Scientist: What are we starting from, and how does it sit on the target?

Colleague: The binder is a nanobody, and the target is a DUF4160 domain-containing protein from the Bacteroidota/Chlorobiota group. Residues are numbered sequentially along each chain.

Target: MPTVFEILGYRFFFYSNESNEPIHVHVEKGDAEAKIWMNPILEQYAYGFKSRERKEIIKLAKENSDKIIKSWNEHFKK

Starting nanobody: QVQLQESGGGLEQPGGSLRLSCATSGVIFSDIVPGWYRQAPGKQRELVATFTRSGEIFYADFVEGRFTISRDNAKNTVYLQMNGLRPEDTAVYYCHAINIKKRRRRLPHYWGQGTQVTVSS

Backbone model:
């Protein structure tokens, strides 16, 4: 489960089995977790995050989208 | 025991239409986020369309506006309307659901047995 980055206690990462899904990133903090599609950026689900945190996660995904996309391509397929 | 049962597959000509249905049981329908995947022979399973937790819809790029996902909460049923069918849409189509109400780190995923869609060339 490679970490893409960690910001404000949020860990953005990939599971190893996601190569055939549209590009997305998983986010965790404590027991909370989310899945965010990247094209377009859209929350698939979030569990255990407060409303403010869900908005913050989307903002961070948008601000770091180039890094997430680059890491996805390097990890799963070029 | 959660069950997802697909129906509505079959043989169609290019440009034709099919409507797939997925009946769900053994789970509270409002607790799941349903979607559709497909798998062509020799290929890996891929997303076609899914609802999000907030009720928005995400489509894979290859759909290109030809397919529409919908649901009927009173019938606990998810649909995929497939228009403009192409030979490359030939695959087994699987109903999928994520239970978003379970309190655990990995949310449960459920899969149907699939329904065959064949588009002649």
């Amino acid at each position: 489960m490679p970490t893409v980055f960690e910001i404000l206690g949020y860990r953005f990462f990939f599971y190893s089995n996601e190569s055939n899904e549209p590009i997305h990133v998983h986010v965790e903090k404590g027991d909370a977790e989310a899945k965010i599609w990247m094209n377009p950026i859209l929350e698939q689900y979030a569990y255990g995050f407060k409303s403010r945190e869900r908005k913050e996660i989307i903002k961070l995904a948008k601000e770091n989208s180039d890094k997430i996309i680059k890491s996805w391509n390097e990890h799963f397929k070029k | 025991q959660v069950q997802l049962q697909e129906s509505g597959g079959g043989l169609e000509q290019p440009g034709g239409s099919l409507r797939l249905s997925c009946a769900t049981s053994g789970v509270i329908f409002s607790d799941i986020v349903p979607g559709w995947y497909r798998q062509a022979p020799g290929k890996q399973r891929e997303l076609v369309a899914t609802f999000t937790r907030s009720g928005e819809i995400f489509y894979a790029d290859f759909v290109e506006g030809r397919f529409t996902i919908s649901r009927d909460n009173a019938k606990n049923t998810v649909y995929l309307q497939m228009n403009g069918l192409r030979p490359e849409d030939t695959a087994v189509y699987y109903c999928h659901a994520i239970n978003i109400k379970k309190r655990r780190r990995r949310l449960p995923h459920y899969w149907g047995q699939g329904t065959q869609v064949t588009v002649s060339s």

Everything we say about structure or binding comes from a computer model's predictions, not from the lab, so whether any of these designs really binds is unknown.

In the modelled complex, CDR2 lies along target residues L42 to A46. Binder F51 makes a backbone hydrogen bond to target Q44, and binder R53 pairs backbone to backbone with the same residue. Binder F58 packs against P22, W37, N39, P40 and L42 of the target. From CDR3, I98 and L107 rest on target Y45, and R103 lies against Y47. The framework helps too: binder Y37 hydrogen-bonds to target E21, and binder L47 packs on P22 and W37.

Scientist: Take R to D at position 53, in the middle of CDR2. Is it predicted to improve binding to the target?

Colleague: Yes, the prediction is plainly better, so D53 joins the baseline. R53 packed on target Y45, and its side chain hydrogen-bonded to the backbone of A46. D53 keeps both contacts and the backbone pairing with Q44, and it adds a salt bridge with target R54. It also sits near target E43, a like charge. The likely gain is the new attraction to R54, which outweighs that repulsion. Binder R103 also picks up a hydrogen bond to the backbone of target D31.

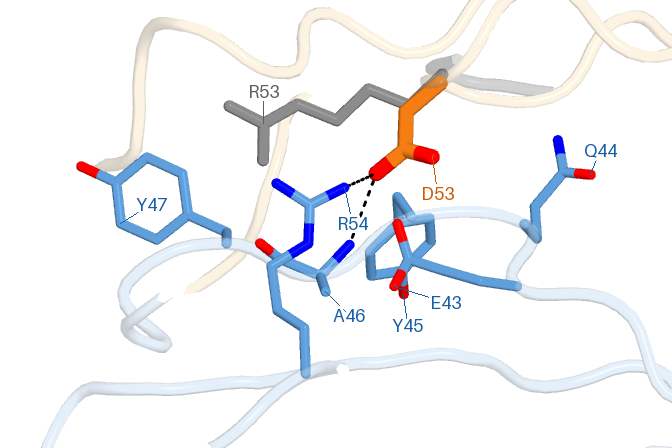
R53D in close-up, old side chain gray, new one orange, and target residues E43, Q44, Y45, A46, Y47 and R54 blue. Here and below, any dashes link polar atoms that lie close in one sampled model; the text counts only contacts that most of the models share.

Scientist: Next, three substitutions together: F to W at position 58 in CDR2, and I to R at position 98 and L to M at position 107, both in CDR3. Does this variant weaken predicted binding?

Colleague: Yes, it does, by a large margin, and the baseline stays. F58 fills the patch around target W37, while I98 and L107 pack on Y45, with L107 also reaching Y47. The model can't place the variant with confidence, so there are no new contacts to compare. Putting a charge where I98 met an aromatic ring may hurt, but the three changes can't be separated.

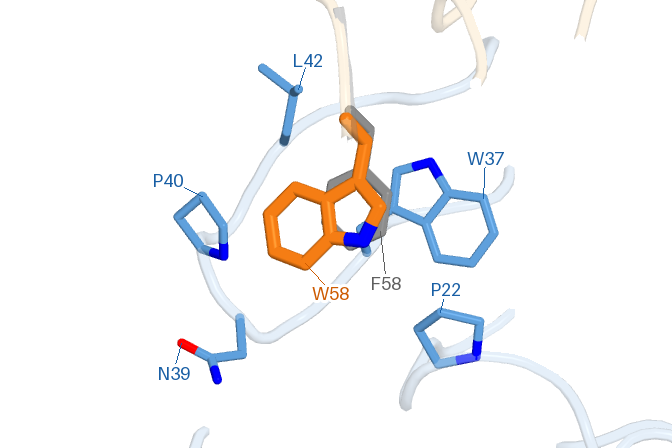
Close-up of F58W, with the variant laid onto the earlier design's pose and target residues P22, W37, N39, P40 and L42 drawn.

Scientist: Now I to L at position 98 alone. Classify its predicted effect on binding as increased, decreased, or unchanged.

Colleague: Decreased, and by a lot; I98 stays. L98 still packs on target Y45 and even adds Q44, so the local contacts don't account for the drop. What changes is the pose. Binder Y37 gives up its hydrogen bond to target E21 and turns to P22 and W37, binder Q44 leaves N20, and L47 leaves P22. Perhaps the reshaped side chain fits less well and the framework pays for it.

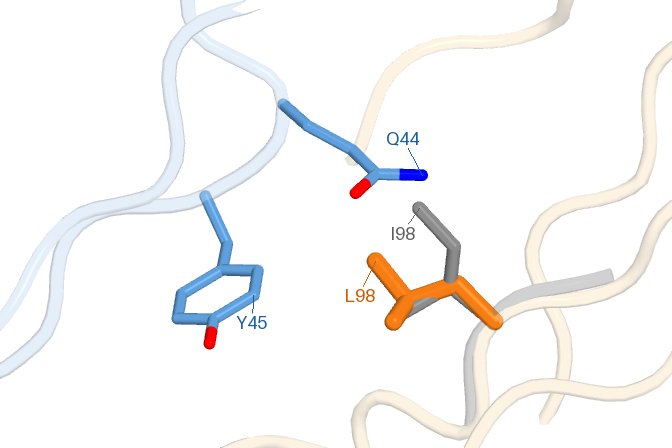
Close-up of I98L, with the old binder laid onto the new pose and target residues Q44 and Y45 drawn.

Scientist: Back to position 53, with D to G. Does it improve predicted binding?

Colleague: No, the model expects much worse binding, and D53 stays. Glycine keeps only the backbone pairing with target Q44. The salt bridge with R54, the hydrogen bond to the backbone of A46 and the packing on E43, Q44 and Y45 all go. Binder R103 also loses its hydrogen bond to the backbone of D31 and its packing on Y47. With no side chain, G53 can't supply the charge that D53 offers, which probably explains much of the loss.

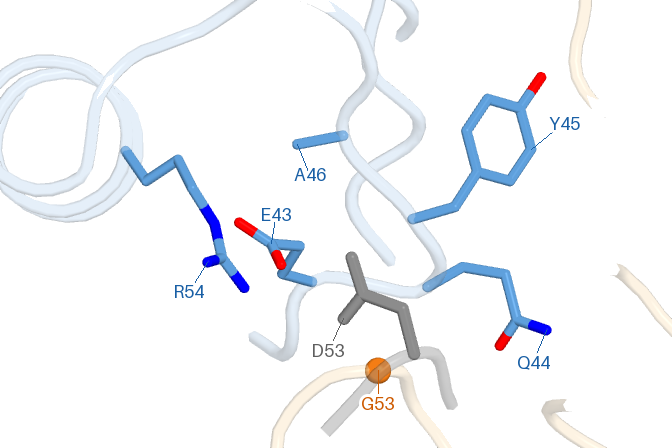
Close-up of D53G, with target residues E43, Q44, Y45, A46 and R54 drawn.

Scientist: In CDR3, R to G at position 103 goes with L to F at position 107. Does the pair weaken predicted binding?

Colleague: Yes, heavily, so the baseline is unchanged. R103 has a salt bridge with target E33, a hydrogen bond to the backbone of D31 and packing on Y47. L107 packs on Y45 and Y47. The variant gets no reliable placement. Glycine can't replace arginine's charge, a likely part of the problem, but F107 can't be judged separately here.

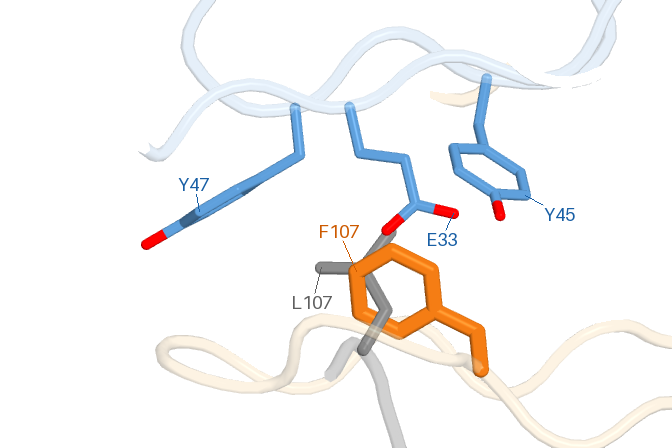
Close-up of L107F from the paired variant, with target residues E33, Y45 and Y47 drawn.

Scientist: Try L to P at position 107 by itself. Is predicted binding increased, decreased, or unchanged?

Colleague: Unchanged, near enough, so L107 is kept. P107 still packs on target Y45 but no longer on Y47, and the modelled pose differs. Proline is also nonpolar, which may be why the lost contact costs so little.

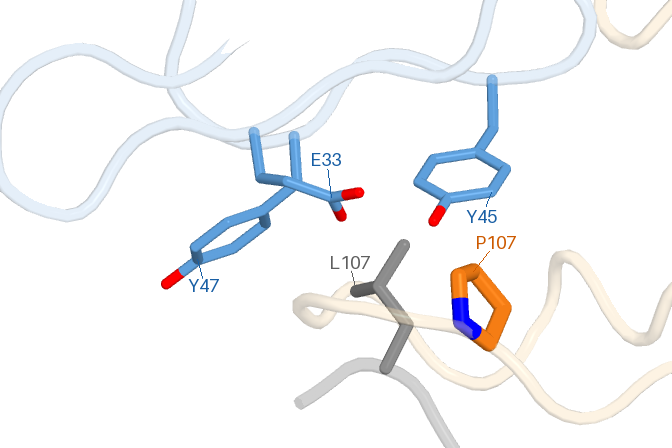
Close-up of L107P, with target residues E33, Y45 and Y47 drawn.

Scientist: What about V to A at position 33 in CDR1 with D to E at position 53? Is that an improvement in predicted binding?

Colleague: No, it is predicted to be far worse, and neither substitution is carried forward. V33 only grazes target Q44, whereas D53 holds the salt bridge with R54 and the hydrogen bond to the backbone of A46. Glutamate keeps the negative charge but is longer, which may not suit this spot. With no dependable pose and two changes at once, that remains a guess.

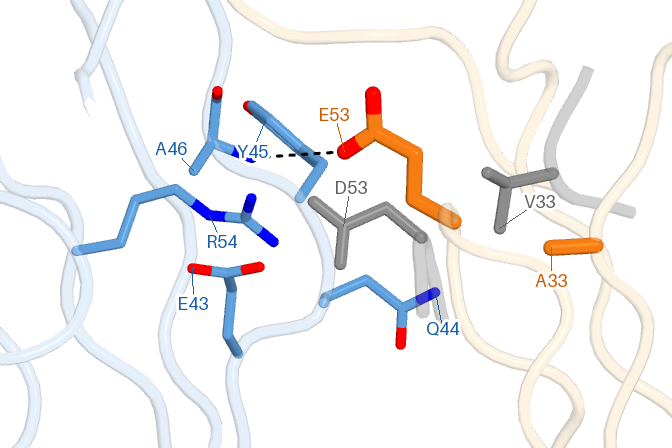
Close-up of D53E and V33A, with target residues E43, Q44, Y45, A46 and R54 drawn.

Scientist: Then V to L at position 33, S to R at position 54 in CDR2, and R to N at position 105 in CDR3. Does this trio weaken predicted binding?

Colleague: No, it plainly strengthens it in the model, and all three enter the baseline. L33 now packs on target Q44, which V33 hardly reached. S54 had no steady contact, while the new binder R54 forms a salt bridge with target E43, despite lying near the target's own R54. R105 made only slight contact with E33, and N105 makes none that lasts. Binder T52 and E56 let go of L42. The added opposite-charge pair is a plausible source of the gain, though the three aren't tested apart.

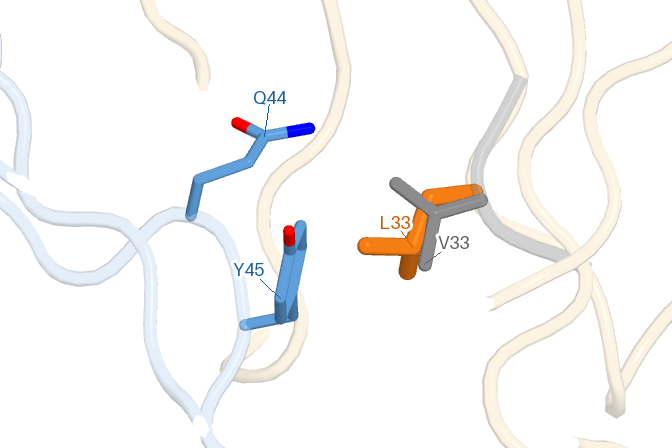
Close-up of V33L, with target residues Q44 and Y45 drawn.

Scientist: Now F to M at position 58 with R to Y at position 103. How would you classify the predicted effect: increased, decreased, or unchanged?

Colleague: Decreased, strongly, so F58 and R103 remain. M58 holds on to target P22 and W37 but loses N39, P40 and L42. Y103 still packs on Y47 but gives up the salt bridge with E33 and the hydrogen bond to the backbone of D31. Tyrosine lacks arginine's positive charge, a probable cost, though the share due to each change is unknown.

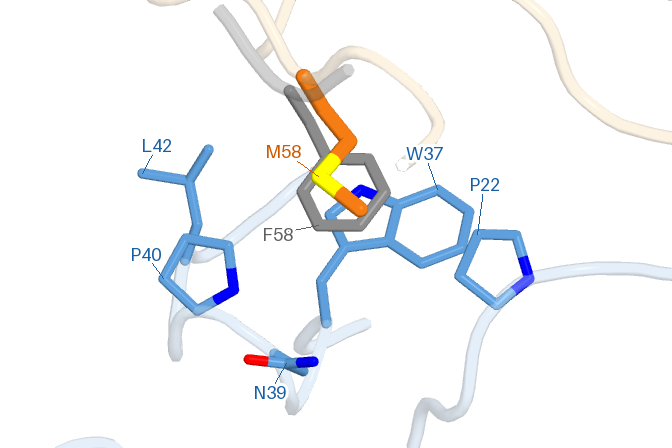
Close-up of F58M, with target residues P22, W37, N39, P40 and L42 drawn.

Scientist: Another trio: L to Q at position 33, D to V at position 53 and L to H at position 107. Does it improve predicted binding?

Colleague: No, the prediction is much worse, and the baseline holds. L33 packs on target Q44, D53 bridges to R54, and L107 packs on Y45 and Y47. The model finds no trustworthy pose for the variant. Valine has no charge to offer R54, which may contribute, but nothing here isolates it.

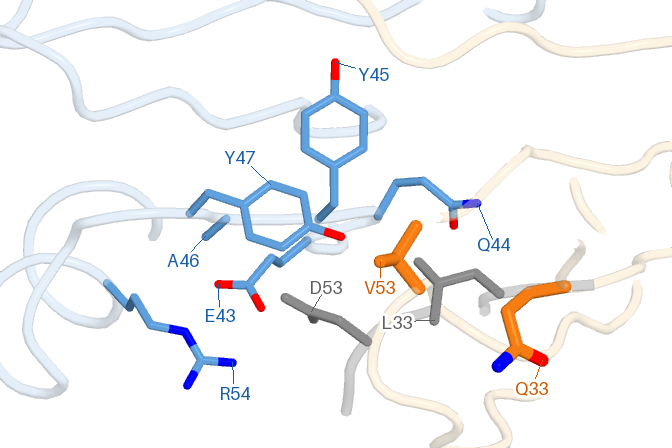
Close-up of D53V and L33Q, with target residues E43, Q44, Y45, A46, Y47 and R54 drawn.

Scientist: Within CDR2, take T to L at position 50 and F to N at position 58. Is predicted binding weakened?

Colleague: Yes, badly, and both original residues stay. T50 packs on target W37 and hydrogen-bonds to Q44; L50 packs on both but loses the hydrogen bond. N58 keeps L42 and gains a hydrogen bond to the backbone of E43, yet drops P22, W37, N39 and P40. The pose shifts as well, costing binder Y37 its hydrogen bond to E21. A small polar side chain is probably a poor substitute for F58 on this largely nonpolar patch.

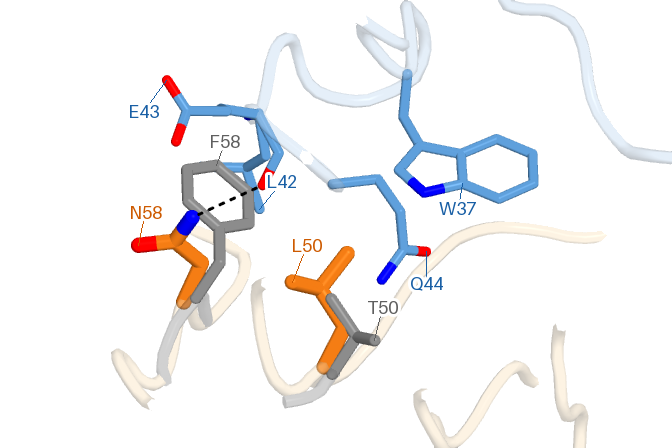
Close-up of F58N and T50L, with the old binder laid onto the new pose and target residues W37, L42, E43 and Q44 drawn.

Scientist: And I to L at position 57 with F to S at position 58? Increased, decreased, or unchanged?

Colleague: Decreased, by a large predicted margin; the baseline stands. I57 only brushes target L42, while F58 covers P22, W37, N39, P40 and L42. The variant has no settled pose. Serine is too small to fill phenylalanine's place, the likelier culprit, though L57 isn't cleared.

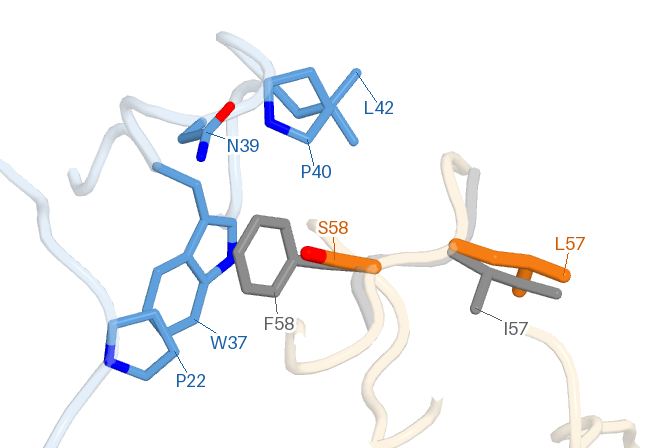
Close-up of F58S and I57L, with the variant laid onto the earlier design's pose and target residues P22, W37, N39, P40 and L42 drawn.

Scientist: F to Y at position 58 alone is a gentler change. Does it improve predicted binding?

Colleague: No, it makes predicted binding worse, though not drastically, and F58 stays. Y58 keeps P22, W37, N39 and L42 and gains a hydrogen bond to the backbone of target N39, but loses P40. Binder T52 and E56 also regain L42. Those gains don't explain a decline; perhaps the added hydroxyl is unwelcome in a mostly nonpolar spot.

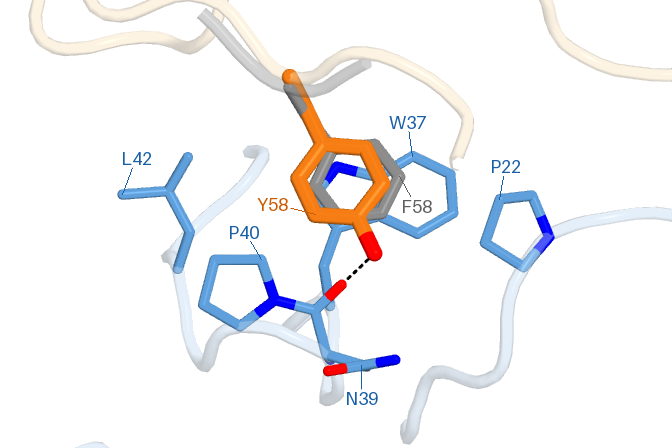
Close-up of F58Y, with target residues P22, W37, N39, P40 and L42 drawn.

Scientist: In CDR3, K to E at position 102 comes with R to K at position 103. Does that weaken predicted binding?

Colleague: No, it is predicted to strengthen it plainly, so E102 and K103 join the baseline. K103 repeats R103's contacts: the salt bridge with target E33, the hydrogen bond to the backbone of D31, and packing on E33 and Y47. Position 102 has no steady contact before or after. The positive charge is conserved, but the contacts don't show where the gain comes from.

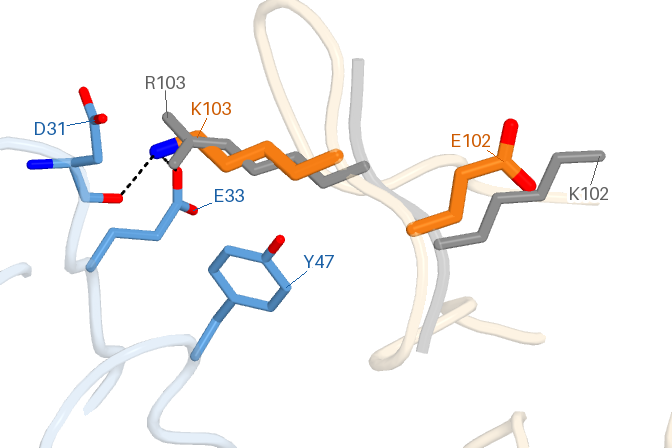
Close-up of R103K and K102E, with target residues D31, E33 and Y47 drawn.

Scientist: Let's pair F to Y at position 58 with L to F at position 107. How does the model classify that?

Colleague: Decreased, by a wide margin, and neither is kept. F107 still packs on target Y45 and Y47, but Y58 is left with only P40 and L42. Binder D53 loses its packing on E43 and Q44, and binder R54 loses its salt bridge with E43. Tyrosine at 58 is already unfavorable alone; whether F107 adds to the harm isn't settled.

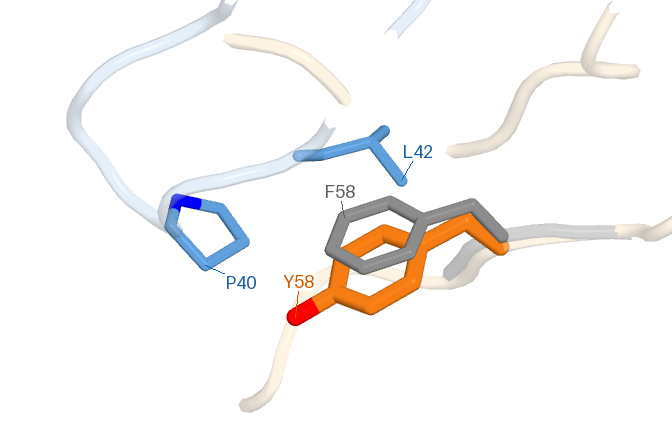
Close-up of F58Y, with the old binder laid onto the new pose and target residues P40 and L42 drawn.

Scientist: I to Q at position 100 with L to P at position 107, both in CDR3: better predicted binding?

Colleague: No, much worse, so the baseline keeps I100 and L107. Q100 gains a hydrogen bond to target Y47, where I100 had only light contact with Y45 and Y47, and P107 still packs on both tyrosines. Elsewhere, L33 leaves Q44, and K103 loses its hydrogen bond to the backbone of D31 and its packing on E33. P107 alone was neutral in an earlier baseline, so polar Q100 is a suspect, but not a proven one.

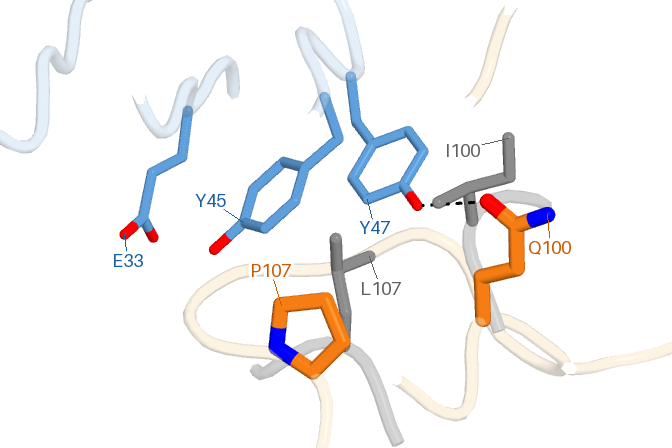
Close-up of L107P and I100Q, with target residues E33, Y45 and Y47 drawn.

Scientist: Consider T to F at position 52 and R to S at position 54 in CDR2, plus K to F at position 101 in CDR3. Is predicted binding weakened?

Colleague: Yes, plainly, and the baseline is unchanged. F52 packs on target W37, L42, E43 and Q44, where T52 had only Q44. S54, however, has no steady contact, so the salt bridge with E43 is gone. Position 101 barely meets Y47 either way. Binder L47 also leaves P22, and T50 leaves W37. Losing the charge at 54 may outweigh the extra packing, though the three changes are entangled.

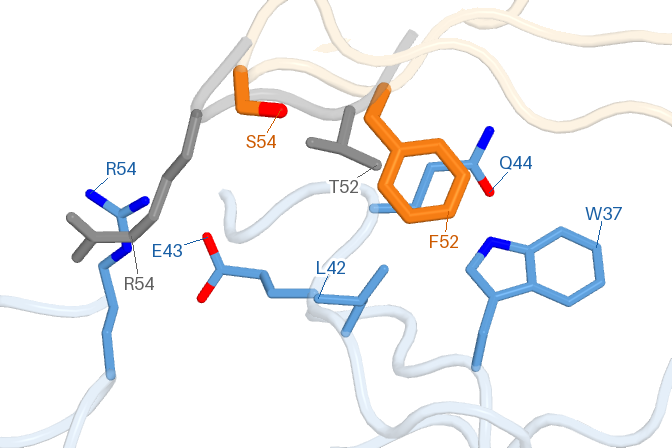
Close-up of T52F and R54S, with target residues W37, L42, E43, Q44 and R54 drawn.

Scientist: And D to F at position 53: increased, decreased, or unchanged?

Colleague: Decreased, plainly, in the prediction, so D53 stays. F53 packs on target E43, Y45, A46 and R54 and keeps the backbone pairing with Q44. It loses the salt bridge with R54 and the hydrogen bond to the backbone of A46, while binder R54 loses its salt bridge with E43. More packing apparently doesn't repay the lost charge.

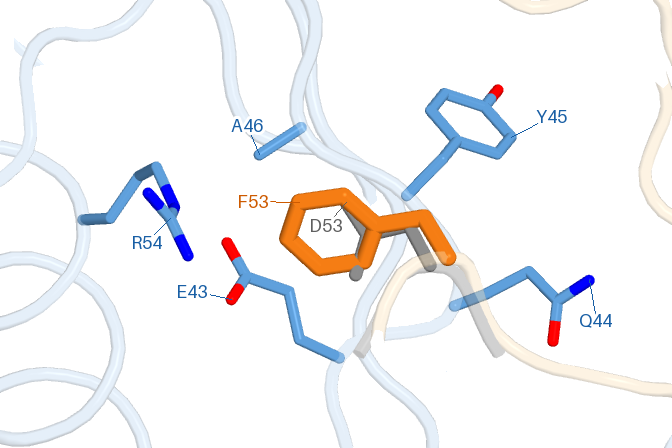
Close-up of D53F, with target residues E43, Q44, Y45, A46 and R54 drawn.

Scientist: So which design comes out on top?

Colleague: The baseline with L33, D53, R54, E102, K103 and N105, which is predicted to bind far better than the starting nanobody.

Best design: QVQLQESGGGLEQPGGSLRLSCATSGVIFSDILPGWYRQAPGKQRELVATFTDRGEIFYADFVEGRFTISRDNAKNTVYLQMNGLRPEDTAVYYCHAINIKEKRNRLPHYWGQGTQVTVSS

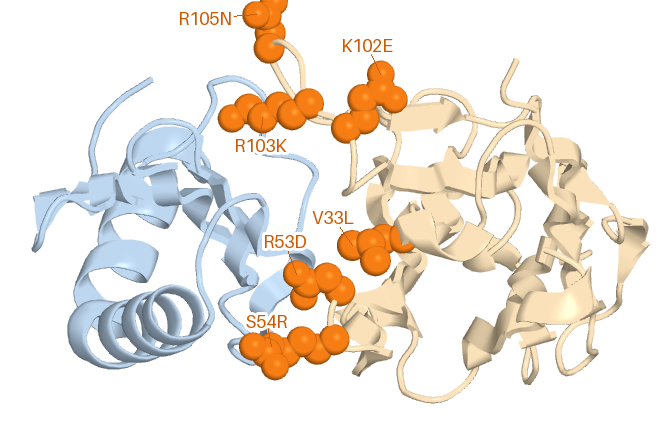
The whole final complex, target pale blue and binder pale orange, with the side chains that differ from the start as orange spheres.

Scientist: What does this target want from a binder?

Colleague: The predictions favor matched charges around a nonpolar core. At position 53, they favor a short, negative side chain facing target R54: aspartate beats arginine, glycine and phenylalanine in single changes. Glutamate and valine also fail there, but only in combinations. At 54, a positive residue facing target E43 looks useful, though it arrived and was removed alongside other changes. At 103, keep a long positive side chain for E33 and D31; glycine and tyrosine appear only in losing combinations.

Position 58 wants phenylalanine against P22, W37, N39, P40 and L42. Tyrosine is worse on its own, and every other replacement sits in a failed combination. Position 98 wants isoleucine on Y45, since even leucine is costly. Position 107 suits a nonpolar residue on Y45 and Y47; proline alone is tolerated, but phenylalanine, methionine and histidine are never tested alone. Leucine at 33 came in with a winning group, so its own value is uncertain.

The things to avoid are removing the charge at 53, trimming or adding polarity at 58, and assuming that more contacts mean stronger binding. Several variants gain contacts and are still predicted to be worse.